The target was a bacterial DUF2917 domain-containing protein.

Target sequence: MDLRLLAEGPSFRLVAASVHGILWLQTHFESEHWELLAEGHVIVSRSDAETLMFDASEAGLNVSPLPSLSPTQHA

Starting antibody Fv, numbered sequentially along each chain: VH: QVQLVQSGAEVKKPGASVKVSCKASGYTFTDYYMQWVRQAPGQGLEWMGEINPKYGVTEYTENFKDRVTMTRDTSTSTVYMELSSLRSEDTAVYYCARRLRRSFLYSGMDVWGQGTLVTVSS VL: DIQMTQSPSSLSASVGDRVTITCGASENIISYLNWYQQKPGKAPKLLIYGASNLEDGVPSRFSGSGSGTDFTLTISSLQPEDFATYYCQNAYGSSWTFGQGTKVEIK

Folding the sequences together gives this model.
């Protein structure tokens, strides 16, 4: 497992799960955000999460399945 | 040289739909998300959503998710925004804008179309 | 949705003045905030992304600062071409809401 995308309401929390995962993500994020990535503090939209999943899979990374749409609706 | 050209002004009746096109040129179409923003007369900017033209993935704001559909045609480098069940308060200028590709975290709209006026009146 | 509140809603200033516009977010958005300039009849123009990063081609008199919930756009020496409305925008999470705008008039 190289990358995980965890449901966070209507958004996703991005977690690097391996050295390969963090190194690949560093090509997509500015160096001042690399600490946030390592700490699991980066939140991305559903469209960004799906794009990351597709791009990472094309690059040969193992990515957890994207969680289904949040069961919590705005109410 | 980077340019977004939108379709012309439209006049619609309440309950109709409108489909606005946004043709991109001067860059690799599939490398950048396309976003849509509207502005009612004399009002501020309202973000509607975005599409990733590479994968066709969309994100819509809650206010529009039941009435908006965004699509793309990669062969013509064109994005479409369709808004259904039009009401008078949907009268606005609709802009397409390219999402800046600095990173997923640092994103803004660096190139904008000229805007498309949609007027909804009975 | 995250609400963005700009202050002031309008201002008048002279050429050469230092102008400051503030933007408050209803939730912590870290540094995921953009600033735009819009002139009458024109599409908006990106000035600042990520709270403090100047977009290419934007004059160095524009600067952005802040993080968390409180953000500031500064024009160090106002020019005649800076007559416009300025918008902040949340770019954190799934809904990228704009502030209501600040109109800057040049005297």
């Amino acid at each position: 497992m190289d990358l995980r995308l965890l449901a966070e309401g209507p958004s996703f929390r991005l977690v690097a799960a391996s050295v390969h995962g963090i190194l690949w993500l560093q090509t997509h994020f500015e160096s001042e955000h690399w600490e946030l990535l390592a700490e699991g503090h980066v939140i991305v939209s559903r469209s960004d999460a799906e794009t990351l999943m597709f791009d990472a899979s094309e690059a040969g990374l193992n990515v957890s399945p994207l969680p289904s749409l949040s069961p919590t609706q705005h109410a | 040289q980077v340019q977004l050209v939108q379709s012309g002004a439209e006049v619609k009746k309440p309950g109709a739909s409108v489909k606005v096109s946004c043709k991109a040129s001067g860059y690799t179409f599939t490398d950048y998300y396309m976003q849509w923003v509207r502005q009612a007369p004399g009002q501020g900017l309202e973000w509607m959503g975005e599409i990733n033209p590479k994968y066709g993935v969309t994100e819509y704001t809650e206010n529009f998710k039941d009435r908006v559909t965004m699509t793309r045609d990669t062969s013509t480098s064109t994005v479409y925004m369709e808004l259904s069940s039009l009401r008078s308060e949907d009268t606005a200028v609709y802009y397409c804008a390219r999402r800046l590709r600095r990173s997923f975290l640092y994103s803004g709209m660096d190139v904008w179309g000229q805007g498309t006026l949609v007027t909804v009146s009975s | 949705d995250i609400q963005m509140t700009q202050s002031p809603s309008s201002l008048s200033a002279s050429v050469g003045d230092r102008v400051t516009i503030t933007c408050g977010a209803s939730e912590n958005i870290i540094s995921y905030l953009n600033w735009y300039q819009q002139k009458p009849g024109k599409a908006p123009k990106l000035l600042i992304y990520g709270a403090s990063n100047l977009e290419d081609g934007v004059p160095s008199r524009f600067s952005g600062s802040g993080s968390g919930t409180d953000f500031t756009l500064t024009i160090s020496s106002l020019q005649p071409e800076d007559f416009a409305t300025y918008y902040c925008q949340n770019a954190y999470g799934s809904s990228w809401t704009f502030g209501q705008g600040t109109k800057v008039e040049i005297k």

All structures and outcomes here were computed, and none was confirmed by experiment.

The first trial made heavy-chain V57I+T58L+F104K. V57 lay against target E50 and F54, T58 grazed R46, and F104 covered F29, D48, T51 and L52. The substitutions brought a predicted improvement in binding and became the template. I57 kept valine's partners, L58 had no steady contact, and K104 only brushed F29, E30 and H33. Heavy-chain S103 gained backbone hydrogen bonds to target H28 and E30, so a reseated CDR-H3 loop may have helped.

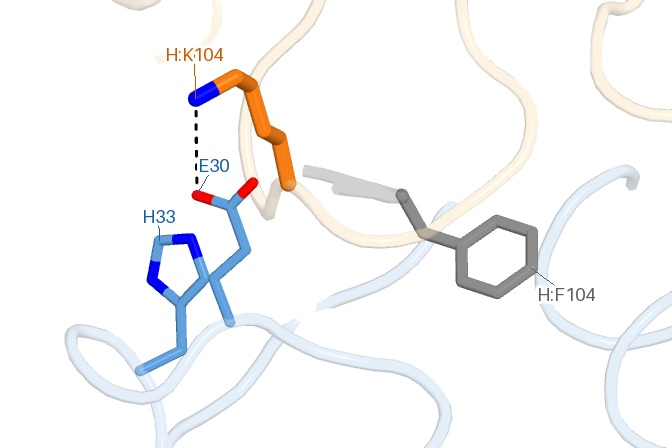
Heavy-chain F104K near target E30 and H33, with the old side chain gray, the new one orange and target residues blue. Here and below, any dashes link polar atoms that lie close in one sampled model; a bond that most other predictions lack is treated as absent in the text.

Next came heavy-chain S103L + light-chain Y92F. S103 made those backbone bonds, while Y92 bonded to the target's E8 backbone and rested on P10, S11 and I43. Predicted affinity was about level with the template, which stayed. L103 leaned on H28, and F92 lost the E8 bond but kept P10 and I43 and bonded to S11 through its backbone. New contacts perhaps offset the lost ones.

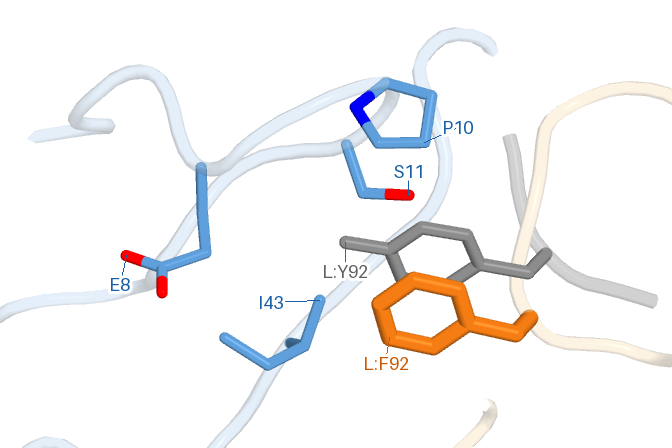
Light-chain Y92F with target E8, P10, S11 and I43.

Heavy-chain Y55G+L105F + light-chain Y32F changed residues that touched, respectively, target T51, F54, D55 and E58; H33; and I43. The binder came out less potent in the prediction. The pose shifted: G55 lost its contacts, F105 moved onto the patch around F29 and L52, F32 moved to H33, and heavy-chain K54 lost its salt bridges. Removing the ring at 55 plausibly loosened CDR-H2.

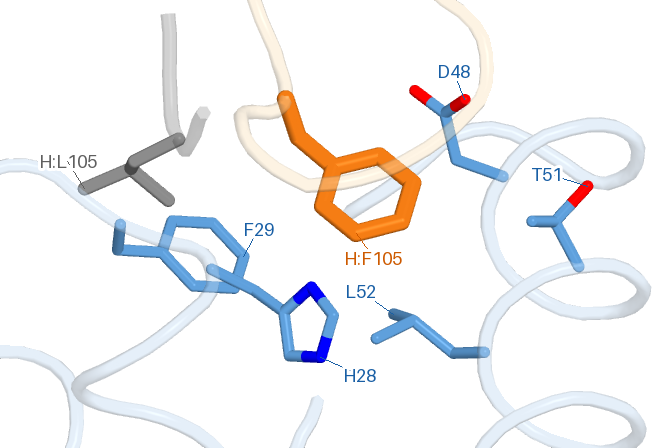
Heavy-chain L105F with target H28, F29, D48, T51 and L52.

In heavy-chain R99H+S103H + light-chain S94Y, the outgoing R99 formed a salt bridge with target D48, S103 bonded to H28 and E30, and S94 skimmed P10. Modelled binding was worse than the template's. H103 engaged H28 through E30 and Y94 settled on P10, but H99 held nothing. Histidine, shorter and mostly uncharged, probably could not replace arginine opposite D48.

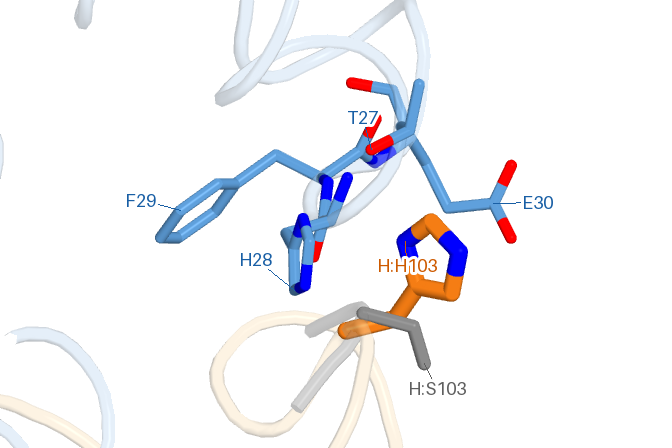
Heavy-chain S103H with target H28, F29 and E30.

Heavy-chain E50T+L105S + light-chain Y32A replaced side chains contacting target S47, H33 and I43, in that order. The result was a predicted decline in binding. No reliable pose emerged, so contacts could not explain it.

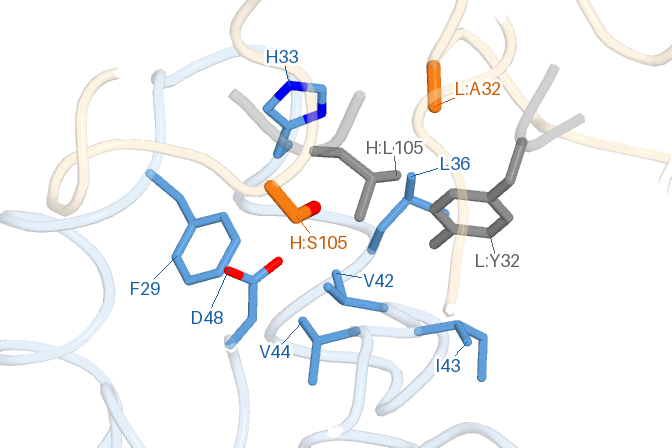
Heavy-chain L105S and light-chain Y32A with target F29, H33, V42 and I43.

Heavy-chain R102M+G108A followed. R102 rested on target H28, and G108 had no lasting contact. Computed affinity rose, and this became the template. M102 lay across F29, D48, T51 and L52, the patch heavy-chain F104 had once covered. Flexible, nonpolar methionine likely suited that partly hydrophobic surface, although A108, still out of contact, could have helped shape the loop.

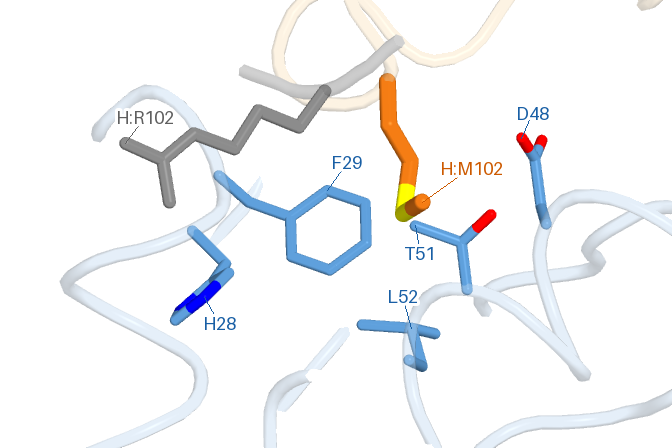
Heavy-chain R102M with target H28, F29, D48, T51 and L52.

Heavy-chain Y55H+R99Y altered the tyrosine on target T51, F54 and D55 and the arginine paired with D48. The model rendered this binder far less potent. H55 kept T51, F54 and a hydrogen bond to D55, but Y99 made no steady contact, and heavy-chain E59 lost its salt bridge to R46. Losing both charge pairs was a likely cost.

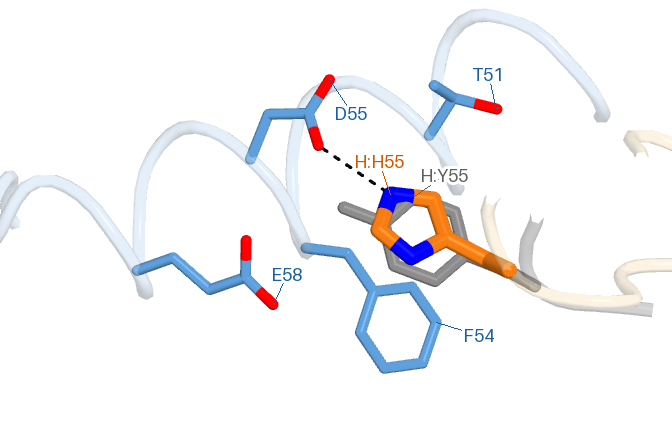
Heavy-chain Y55H with target T51, F54, D55 and E58.

The next trial was heavy-chain Y33N+L105V. Y33 lay against target S47 and D48 and hydrogen-bonded to both and to T51, while L105 touched F29 and H33. Predicted binding was better, and the pair entered the template. V105 added V42, N33 bonded only to S47, and heavy-chain E50 lost its own S47 bond. Compact valine may have fitted more snugly, but with so many bonds lost, the contacts did not fully explain the gain.

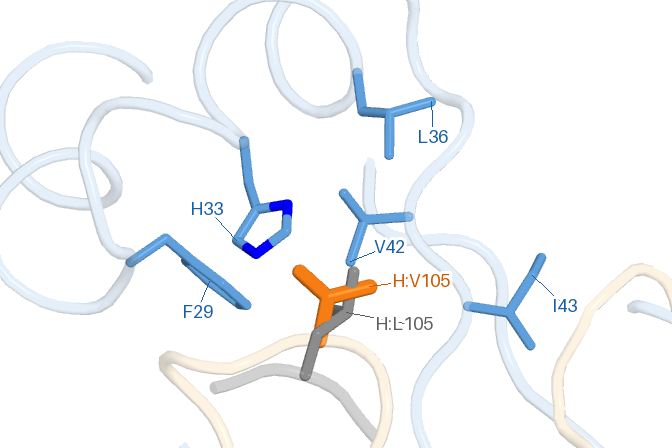
Heavy-chain L105V with target F29, H33, L36, V42 and I43.

Heavy-chain S103T+Y106I changed a serine bonded backbone to backbone with target E30 and a tyrosine then out of contact. What followed was a modelled drop in binding. T103 kept the bond and added H28 and F29, while I106 stayed clear. The contacts gave no reason, though two β-branched residues might have strained the loop.

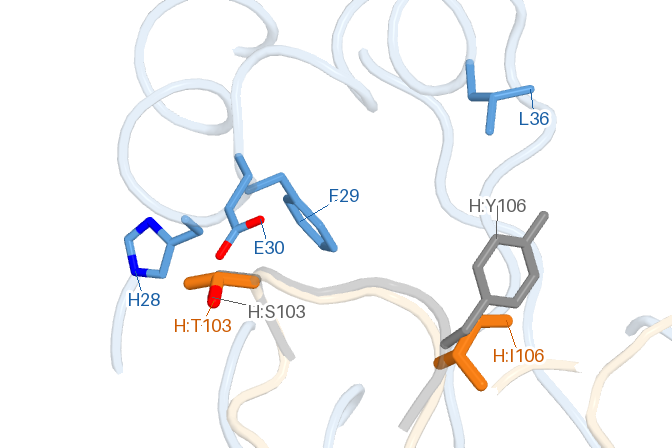
Heavy-chain S103T+Y106I with target H28, F29, E30 and L36.

Heavy-chain Y55V + light-chain Y92A removed one ring from target T51, F54 and D55 and another from E8, P10, S11 and I43. Expected affinity fell sharply. V55 retained only F54, A92 kept only a backbone bond to S11, and heavy-chain K104 lost its links to E30 and H33. The small side chains probably left both surfaces uncovered.

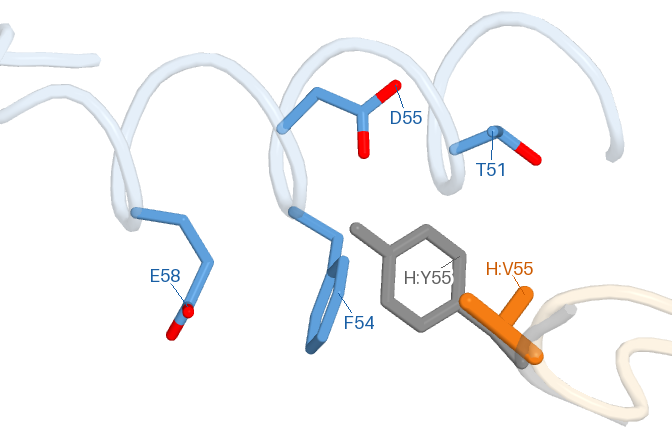
Heavy-chain Y55V with target T51, F54, D55 and E58.

With heavy-chain N33H+Y55Q, the residues replaced were the asparagine bonded to target S47 and the same tyrosine on T51, F54 and D55. Predicted potency was much reduced. The new histidine bonded to target D48, but Q55 touched only F54, and heavy-chain K104 again let go of E30 and H33. Glutamine apparently lacked the broad face that tyrosine laid on this helix.

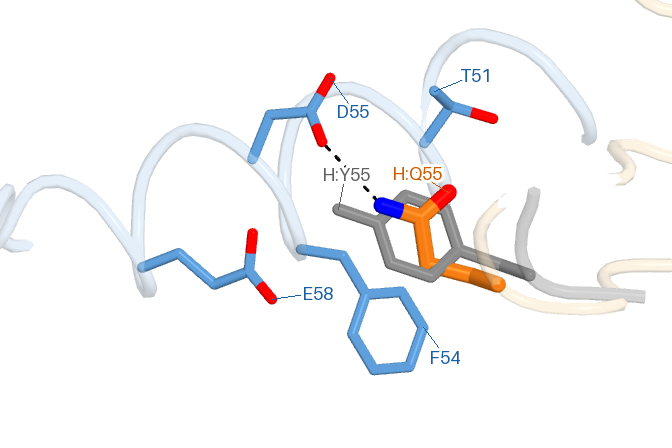
Heavy-chain Y55Q with target T51, F54, D55 and E58.

Heavy-chain L58T+K104Q+V105L restored two starting residues and neutralized a lysine. L58 bonded to target R46 through its backbone, K104 formed a salt bridge with E30 and a backbone bond with H33, and V105 touched F29, H33 and V42. Computed binding was far worse. T58 and L105 kept those contacts, whereas Q104 merely grazed H33, making the lost salt bridge the leading suspect.

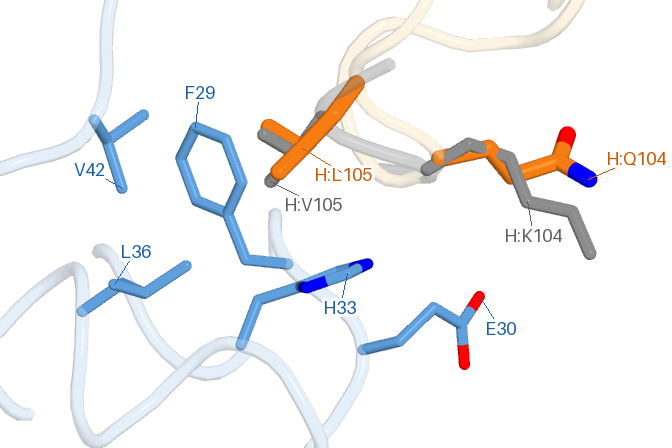
Heavy-chain K104Q+V105L with target F29, E30, H33 and V42.

Heavy-chain I57L+E59S came next. I57 sat on target S47, E50, T51 and F54, and E59 paired with R46. The prediction showed a decline in binding. L57 kept only E50 and F54, and S59 made no steady contact. Thinner packing, the missing charge pair or both could have been responsible.

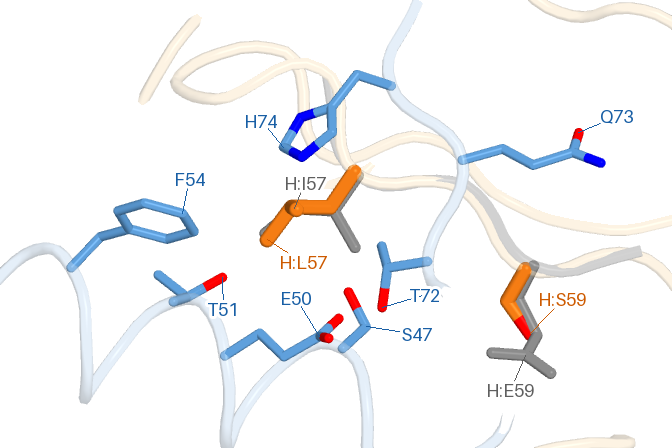
Heavy-chain I57L+E59S with target S47, E50, T51 and F54.

Heavy-chain S103N + light-chain Y32V+G93A changed residues hydrogen-bonded to target E30, I43 and S11, respectively. Modelled affinity was greatly lowered. N103 rested on H28, V32 lost contact, A93 only brushed S11, and light-chain Y92 lost E8 and P10. The light chain's grip seemed to have loosened broadly.

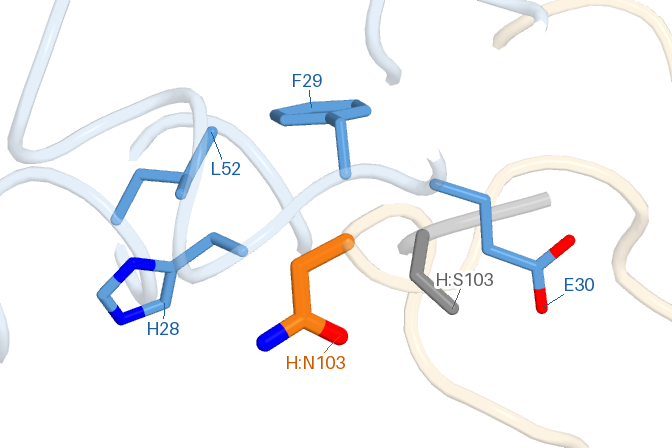
Heavy-chain S103N with target H28, F29, E30 and L52.

In heavy-chain N52D+I57Y+K104R, the outgoing N52 bonded to target T51, I57 lay along the same helix, and K104 held E30 and H33. The binder was predicted to be far less potent. It had no dependable pose, so any clash from tyrosine or repulsion between aspartate and the acidic helix remained conjecture.

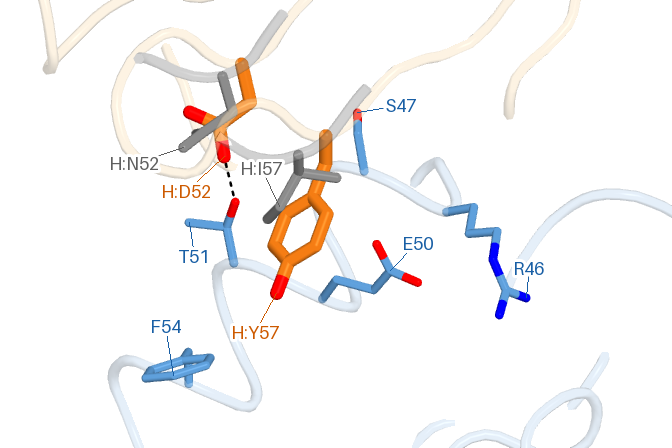
Heavy-chain N52D+I57Y with target S47, E50, T51 and F54.

Heavy-chain K104R + light-chain Y32T replaced the lysine on target E30 and H33 and the tyrosine on I43. Predicted binding was worse than the template's. R104 only skimmed F29, E30 and H33, and T32 lost I43. Positive charge alone did not preserve the salt bridge, and threonine was probably too short to reach its partner.

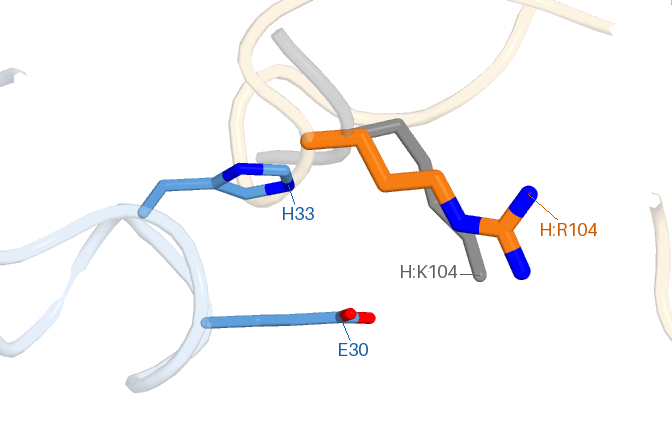
Heavy-chain K104R with target E30 and H33.

The best design carried heavy-chain Y33N+V57I+T58L+R102M+F104K+L105V+G108A and an unchanged light chain. It was predicted to bind far better than the start, with moderate confidence in its interface.

Final sequence: VH: QVQLVQSGAEVKKPGASVKVSCKASGYTFTDYNMQWVRQAPGQGLEWMGEINPKYGILEYTENFKDRVTMTRDTSTSTVYMELSSLRSEDTAVYYCARRLRMSKVYSAMDVWGQGTLVTVSS VL: DIQMTQSPSSLSASVGDRVTITCGASENIISYLNWYQQKPGKAPKLLIYGASNLEDGVPSRFSGSGSGTDFTLTISSLQPEDFATYYCQNAYGSSWTFGQGTKVEIK

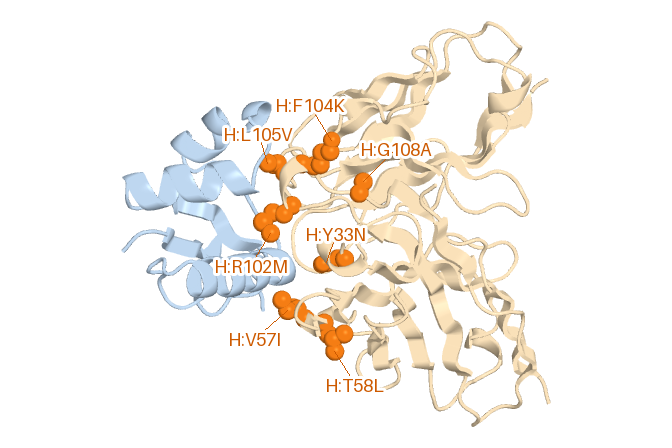
The final complex, with the target pale blue, the binder pale orange and side chains that differ from the start as orange spheres.

Substitutions were always combined, so each position's role remained an inference. Along the target's helix, the predictions favored heavy-chain Y55 and I57 covering T51 and F54, with N33 and N52 hydrogen-bonding to S47 and T51. They favored complementary charges, pairing heavy-chain K54, E59, R99 and K104 with target D55, R46, D48 and E30. Around target F29, they preferred moderately sized nonpolar side chains: heavy-chain M102 toward L52 and V105 toward H33 and V42, with a small serine at 103, where leucine also seemed tolerated. Light-chain Y32 and Y92 supplied aromatic cover for target I43, and G93 a backbone bond to S11.

The predictions argued against replacing heavy-chain Y55, R99 or K104, or light-chain Y32, since every trial that did so fared worse, even with similar side chains. Removing the charge at heavy-chain 59 or the ring at light-chain 92 also looked costly, although phenylalanine at 92 appeared acceptable.